# Substitutions in a minibinder designed against ribosomal protein S30

The target was 30S ribosomal protein S30 from Portibacter.

Target sequence: MKIIIESPFTIDEASDQQIREKLHSLEEFKMNITQVFLYFKIDDGEANKVANCEIEIHLPGPVIFASDANKDFMKSFHSAFTKAKRQFLKRKEVLKSN

Starting minibinder, the first template: QSEEERDEEIARRAFEWYAREYGGDYEAAYRKAVEYVKHIEKRGFPYNFDNPEKRIELSPEEVERIYRGIDEVYEERLREQQ

Predicted complex (target, then binder):
């Protein structure tokens, strides 16, 4: 499984390791994941900047994507990952049954 | 396979994947299929079901054809429920 991370800011080593560990946890399901793209973006709002995290999981069927935003980029990642994993588990049921 | 046949296949395959994932809830499948097409349109690069690492470029006309295809397969499945 190839992980591609694009970010307009530097991701510290501890956060990078945590992100990669979370994404690699999907490999245990053996779903033929080829690539995972992770995009961080800074969205300037009237009040405060927020980090948007977009996750794309490339596997059989339509790409799974999810996103979320938070002032804390790690919170945006965890929220987006939760949404992506929920869709991933639904895909697992489809692939397992047929 | 012509571009029209490919676009119709994309629409049908996307809807059918989501219909299975949502247990035959065709309204949920329709919403997810439309959301999927909006995502590939917004990203500016298409995804390929058979080879997820390959990009295929879709023209605005092809995107519209895919949206129409999703509407058509959704209506077909609703008629079959009668």

All structures and outcomes below come from computed predictions, and no affinity was measured.

## Step 1: E21A and F49L

In the binder's first helix, Glu21 formed a salt bridge with target Arg91 and lay against Val94, while the binder's loop residue Phe49 covered target Gly61 and Pro62. The two substitutions were strongly disfavored by the calculation. No reliable complex emerged, possibly because a charge pair and an aromatic contact were removed together.

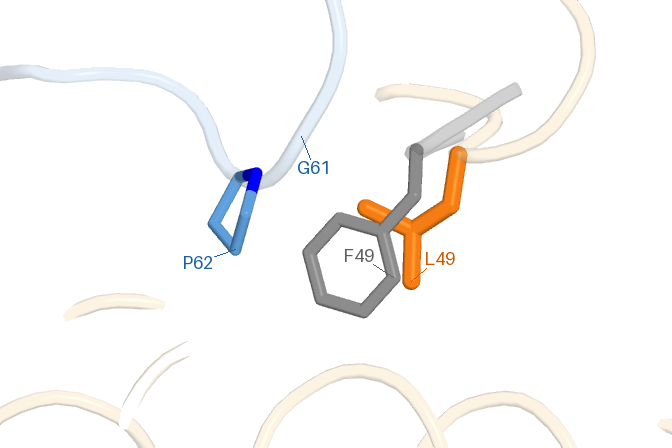
F49L beside target Gly61 and Pro62, with the old side chain in gray, the new one in orange and target residues in blue. Dashes in these pictures mark polar contacts in a single prediction; the text goes by what most predictions agree on, which may be fewer bonds.

## Step 2: R20D and E21R

This step reversed the charges of binder Arg20 and Glu21, both of which touched target Val94, with Glu21 also pairing with Arg91. The calculation strongly disfavored the variant and could not place it with confidence. An arginine at position 21 would face the target's Arg91, plausibly turning attraction into repulsion.

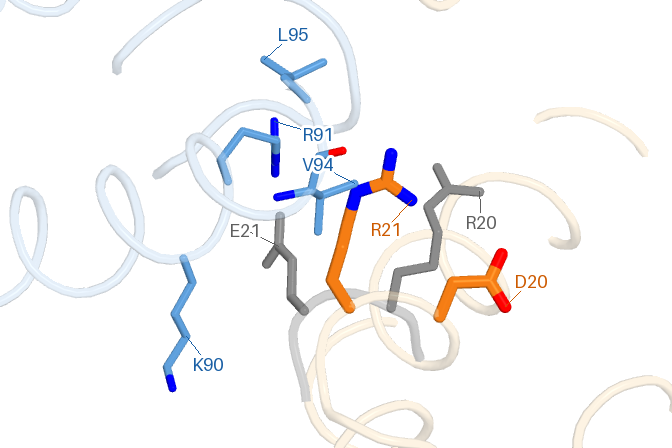
E21R and R20D, laid onto the template's pose, near target Lys90, Arg91, Val94 and Leu95.

## Step 3: W17T and H39T

Binder Trp17, in the first helix, spanned the target's Pro60–Pro62 loop and its helical residues Arg91, Val94 and Leu95. His39, in the binder's second helix, hydrogen-bonded to target Glu56 and touched Phe65. Threonine at both positions was disfavored, and the binding mode became uncertain. Such a short side chain probably could not cover the surface reached by either ring.

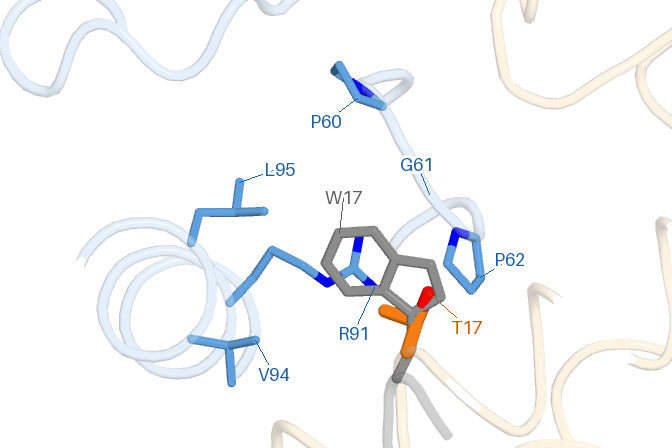
W17T near target Pro60, Gly61, Pro62, Arg91, Val94 and Leu95.

## Step 4: K32Y and R43N

In the binder's second helix, Lys32 only grazed target Gln87, whereas Arg43 rested on target Tyr39 and formed salt bridges with Glu54 and Glu56, close to the like-charged Lys41. This pair was heavily disfavored. The modelled placement was unreliable, perhaps because neutral asparagine could not complement the acidic patch.

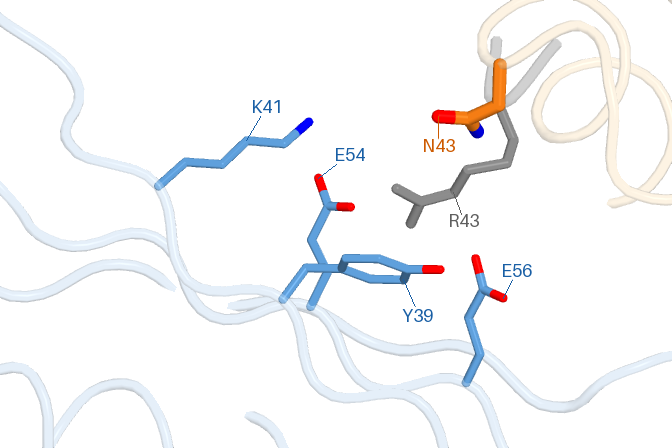
R43N, laid onto the template's pose, near target Tyr39, Lys41, Glu54 and Glu56.

## Step 5: R20L and Y36F

Binder Arg20 lay against target Val94, and Tyr36, in the binder's second helix, against target Pro62 and Val63. The calculation strongly favored the substitutions, and the variant became the template. Leu20 and Phe36 kept the same partners, while binder Arg43 no longer sat close to target Lys41. Leucine may suit the nonpolar valine better than arginine did, although neither substitution was tested alone.

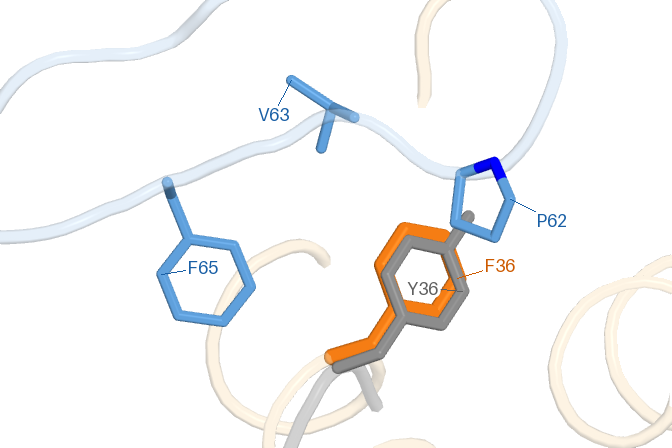
Y36F beside target Pro62, Val63 and Phe65.

## Step 6: E21R and E35M

Binder Glu21 now touched target Lys90, Arg91 and Val94, retaining its salt bridge, and Glu35 in the binder's second helix leaned on target Phe65. The variant was strongly disfavored, with no dependable binding geometry. As in step 2, a positive charge among the target's basic side chains was a likely cause.

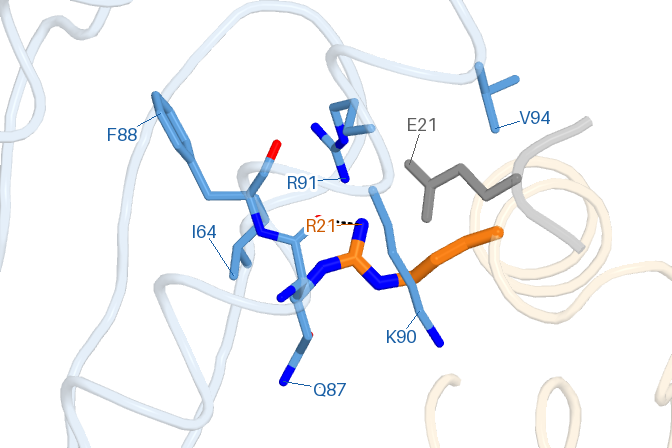
E21R near target Gln87, Lys90, Arg91 and Val94.

## Step 7: F36Y and P46A

Binder Phe36, which contacted target Pro62 and Val63, was returned to tyrosine, and Pro46, a binder strand residue touching target His58, became alanine. The calculation favored this combination, which was carried forward. Tyr36 kept only Pro62, and Ala46 had no persistent partner. Binder Tyr22 regained target Lys90, while binder Lys42 approached the like-charged Lys41. These contacts did not readily explain the gain, but the reversion showed that the template could do without Phe36.

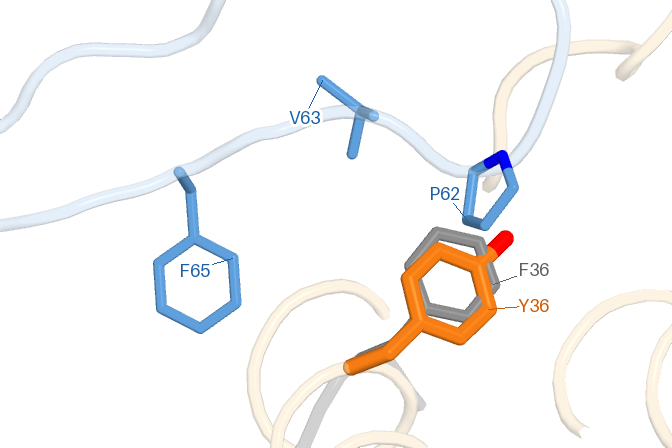
F36Y beside target Pro62, Val63 and Phe65.

## Step 8: A14F and E21D

Ala14, in the binder's first helix, made marginal contact with target Pro62, and Glu21 held its salt bridge to target Arg91. Strongly disfavored by the calculation, the variant yielded no trustworthy complex. Aspartate preserved the charge but may have been too short, or the bulky phenylalanine may have crowded the target loop.

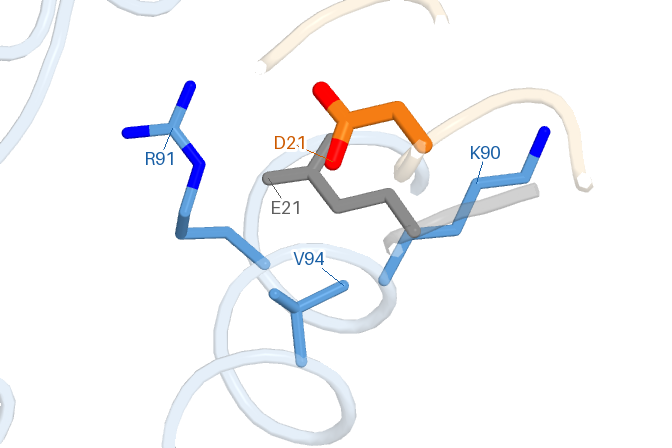
E21D near target Lys90, Arg91 and Val94.

## Step 9: E21D, Y22F and F49Y

Binder Glu21 paired with target Arg91, Tyr22 touched target Lys90, and Phe49 covered target Gly61 and Pro62, with a backbone-to-backbone hydrogen bond to Gly61. Although each substitution was conservative, the set was strongly disfavored. No pose was well supported. Sharing E21D with step 8 suggested that side-chain length mattered there, without excluding the other substitutions as causes.

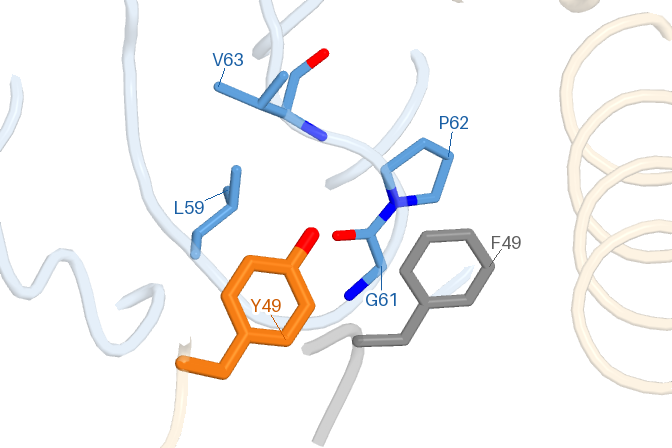
F49Y, laid onto the template's pose, near target Leu59, Gly61, Pro62 and Val63.

## Step 10: E62M, Y67R and I70V

Glu62, Tyr67 and Ile70 lay in the binder's third helix, without lasting target contacts. Their replacement was favored by the calculation, giving a new template. The new residues also stayed clear of the target. Elsewhere, binder Tyr36 gained target Phe65 and binder Lys42 moved away from target Lys41, but binder Tyr47 lost its contacts with target Glu56 and Val63. The benefit was presumably indirect, perhaps arising from the packing of the binder's own helices.

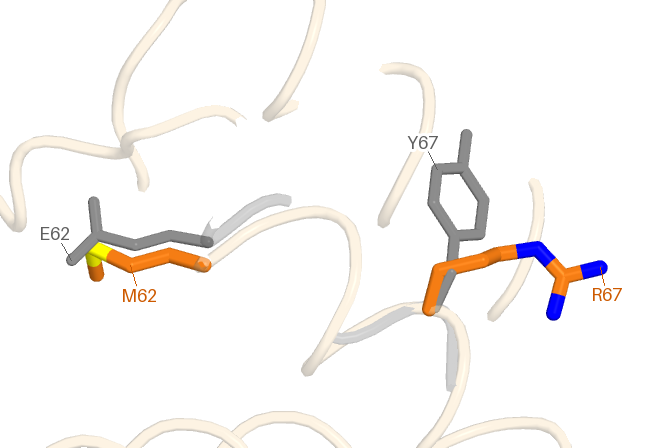
E62M and Y67R, with no target residue close enough to be drawn.

## Step 11: Y22Q, Y36F and K42R

Binder Tyr22 rested on target Lys90, Tyr36 on target Pro62 and Phe65, and Lys42 formed a salt bridge with target Glu54. The calculation disfavored these substitutions. Gln22 and Arg42 only brushed the former partners, Phe36 exchanged Phe65 for Val63, and binder Glu35 also lost Phe65. Because Y36F had been part of a favored pair in step 5, the loosened contacts at positions 22 and 42 seemed the likelier explanation.

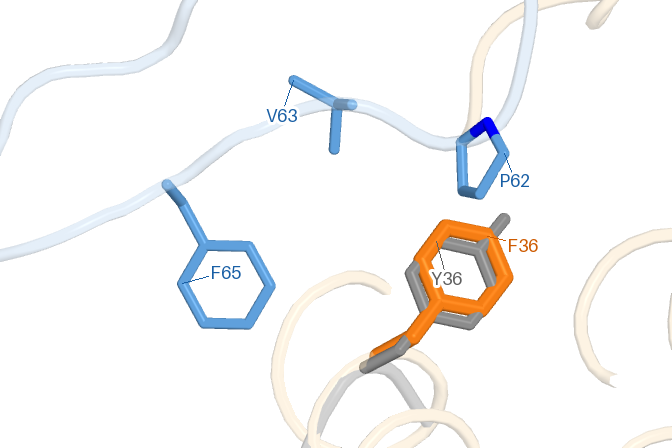
Y36F near target Pro62, Val63 and Phe65.

## Step 12: Y26L and E57P

Neither Tyr26, in the binder's second helix, nor Glu57, in its second strand, consistently touched the target. The variant was disfavored. Both new residues remained outside the interface, and binder Tyr47 regained target Val63, so the contacts offered no explanation. Proline lacks a backbone NH and might have disturbed the strand.

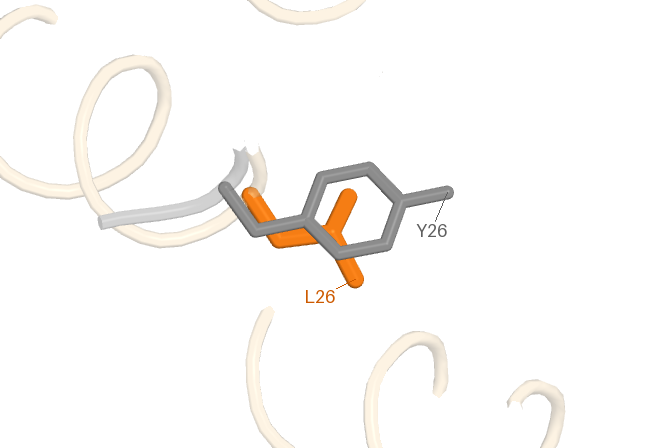
Y26L, with no target residue close enough to be drawn.

## Step 13: E21M and F49L

This step again replaced binder Glu21, the partner of target Arg91, and Phe49, which covered target Gly61 and Pro62. The calculation weighed heavily against it. Leu49 preserved the loop contacts, including the backbone hydrogen bond, and Met21 touched target Arg91, Val94 and Leu95 without a salt bridge. Binder Trp17 lost target Arg91 and Val94, and binder Lys32 lost its hydrogen bond to target Gln87. Nonpolar packing apparently did not substitute for the charge pair, though Leu49 may have contributed.

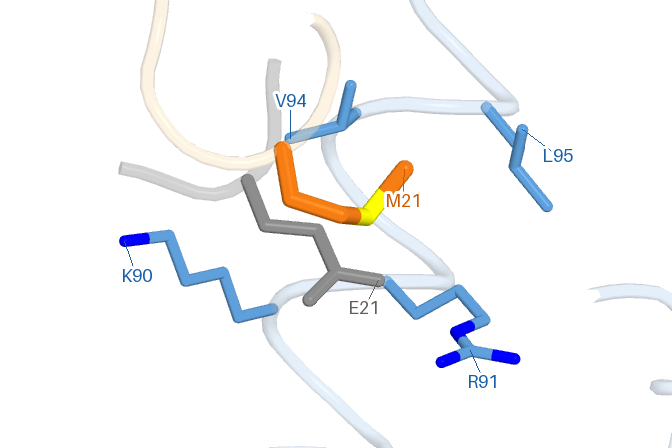
E21M beside target Lys90, Arg91, Val94 and Leu95.

## Step 14: R43N and F49W

Binder Arg43 touched target Tyr39 and bridged Glu54 and Glu56, while Phe49 lay on the target's Gly61–Pro62 loop. This variant was strongly disfavored. Asn43 made only a hydrogen bond to Glu56, and Trp49 still covered the loop but lost the backbone hydrogen bond. Binder Pro52 shifted from target His58 and Leu59 to Thr34. The larger ring may have displaced the binder loop, compounding the loss of the salt bridges.

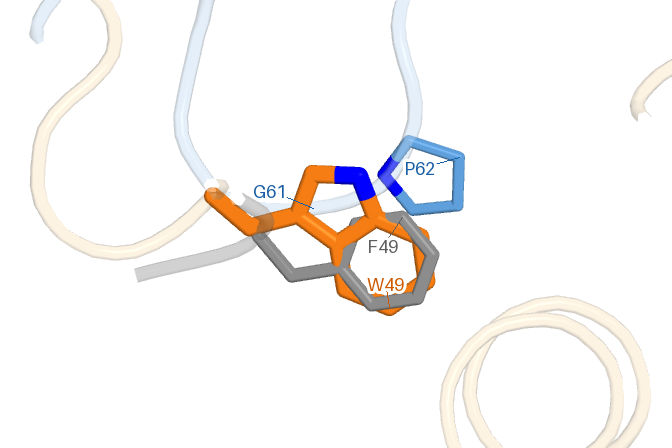
F49W beside target Gly61 and Pro62.

## Step 15: E35F and P52K

Binder Glu35 contacted target Phe65, and the binder's loop residue Pro52 nestled against target His58, Leu59 and Pro60. The calculation strongly disfavored the pair. Phe35 kept Phe65, whereas Lys52 traded the packing for hydrogen bonds to the backbone of target Leu59 and Gly61. Binder Tyr36 lost target Phe65, binder Glu53 lost target Thr34, and binder Lys42 and Arg43 both approached target Lys41. Proline's compact, rigid ring may have been needed to seat the loop.

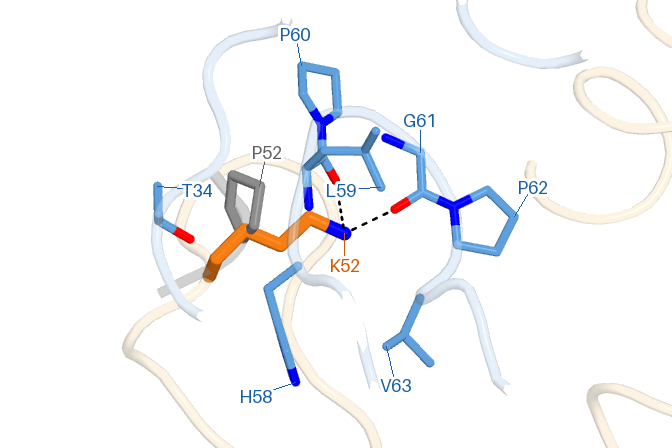
P52K near target Thr34, His58, Leu59, Pro60 and Gly61.

## Step 16: D7A and K32R

Asp7, in the binder's first helix, had no regular target partner, while binder Lys32 touched target Phe65 and hydrogen-bonded to Gln87. The substitutions were favored by the calculation and entered the template. Arg32 hydrogen-bonded to both Gln87 and the Phe65 backbone, and binder Tyr47 recovered target Glu56 and Val63. Arginine's branched set of donors plausibly linked the target's strand and helix, although Ala7, still away from the target, might have helped by stabilizing its own helix.

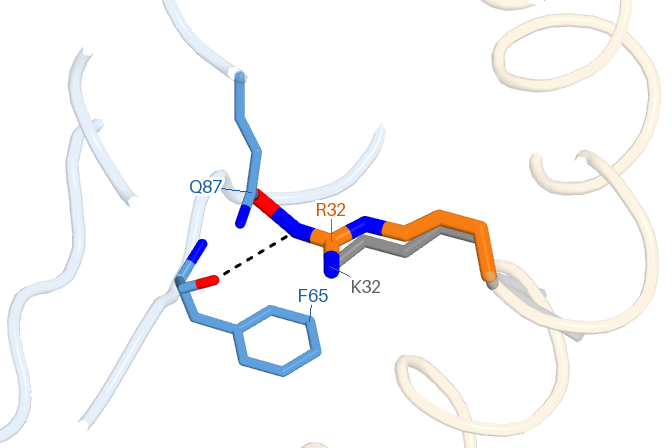
K32R beside target Phe65 and Gln87.

## Step 17: R43Y, Y47V and P52Y

Binder Arg43 touched target Tyr39 and paired with Glu56. The binder's strand residue Tyr47 hydrogen-bonded to target Glu56 and contacted His58 and Val63, while Pro52 lay on target His58 and Leu59, with a backbone hydrogen bond to His58. The combination was strongly disfavored. Tyr43 hydrogen-bonded to Glu54 instead, Val47 scarcely reached His58, and Tyr52 moved onto Leu59 and Pro60. Binder Phe49 also lost its backbone bond to target Gly61. The weakened polar network along this edge probably accounted for the result.

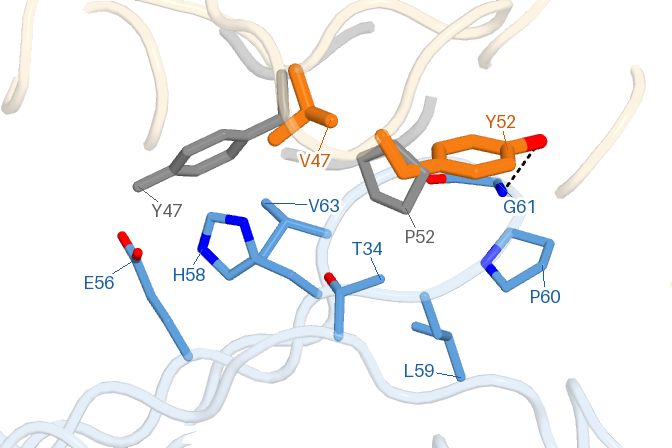
P52Y and Y47V near target Glu56, His58, Leu59, Pro60 and Val63.

## Final design and what the predictions favored

The best design came from step 16 and carried D7A, R20L, K32R, P46A, E62M, Y67R and I70V. The calculation strongly favored it over the start and predicted its interface with confidence.

Final sequence: QSEEERAEEIARRAFEWYALEYGGDYEAAYRRAVEYVKHIEKRGFAYNFDNPEKRIELSPEMVERIRRGVDEVYEERLREQQ

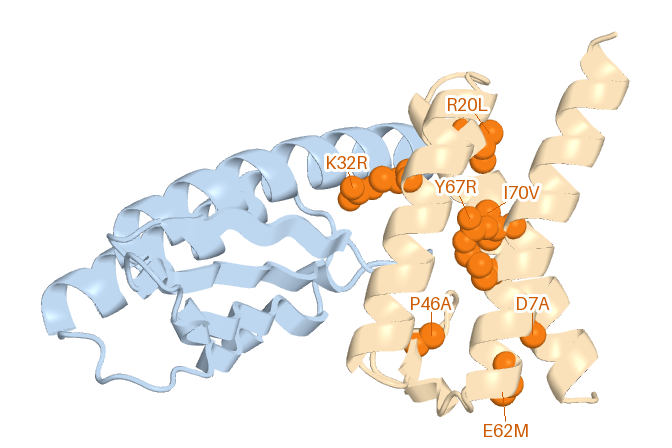
The final complex, with the target in pale blue, the binder in pale orange and side chains differing from the start as orange spheres.

Because substitutions were always combined, individual preferences remained inferences. Around the target's Pro60–Pro62 loop, the predictions favored aromatic cover from binder Trp17, Tyr18, Phe49 and either tyrosine or phenylalanine at position 36. Along the target helix, they favored Glu21 opposite Arg91, nonpolar Leu20 on Val94, Tyr22 on Lys90 and Arg32 reaching Gln87. The target's acidic Glu54 and Glu56 were best matched by the positive charges and hydrogen-bond donors of binder His39, Lys42, Arg43 and Tyr47, with Pro52 seated against target His58 and Leu59.

The predictions argued against shortening, neutralizing or reversing binder Glu21, removing the charge of Arg43, shrinking Trp17 and His39, or replacing Phe49 or Pro52. They favored keeping those anchors while varying peripheral positions, though even substitutions away from the target could count for or against a design.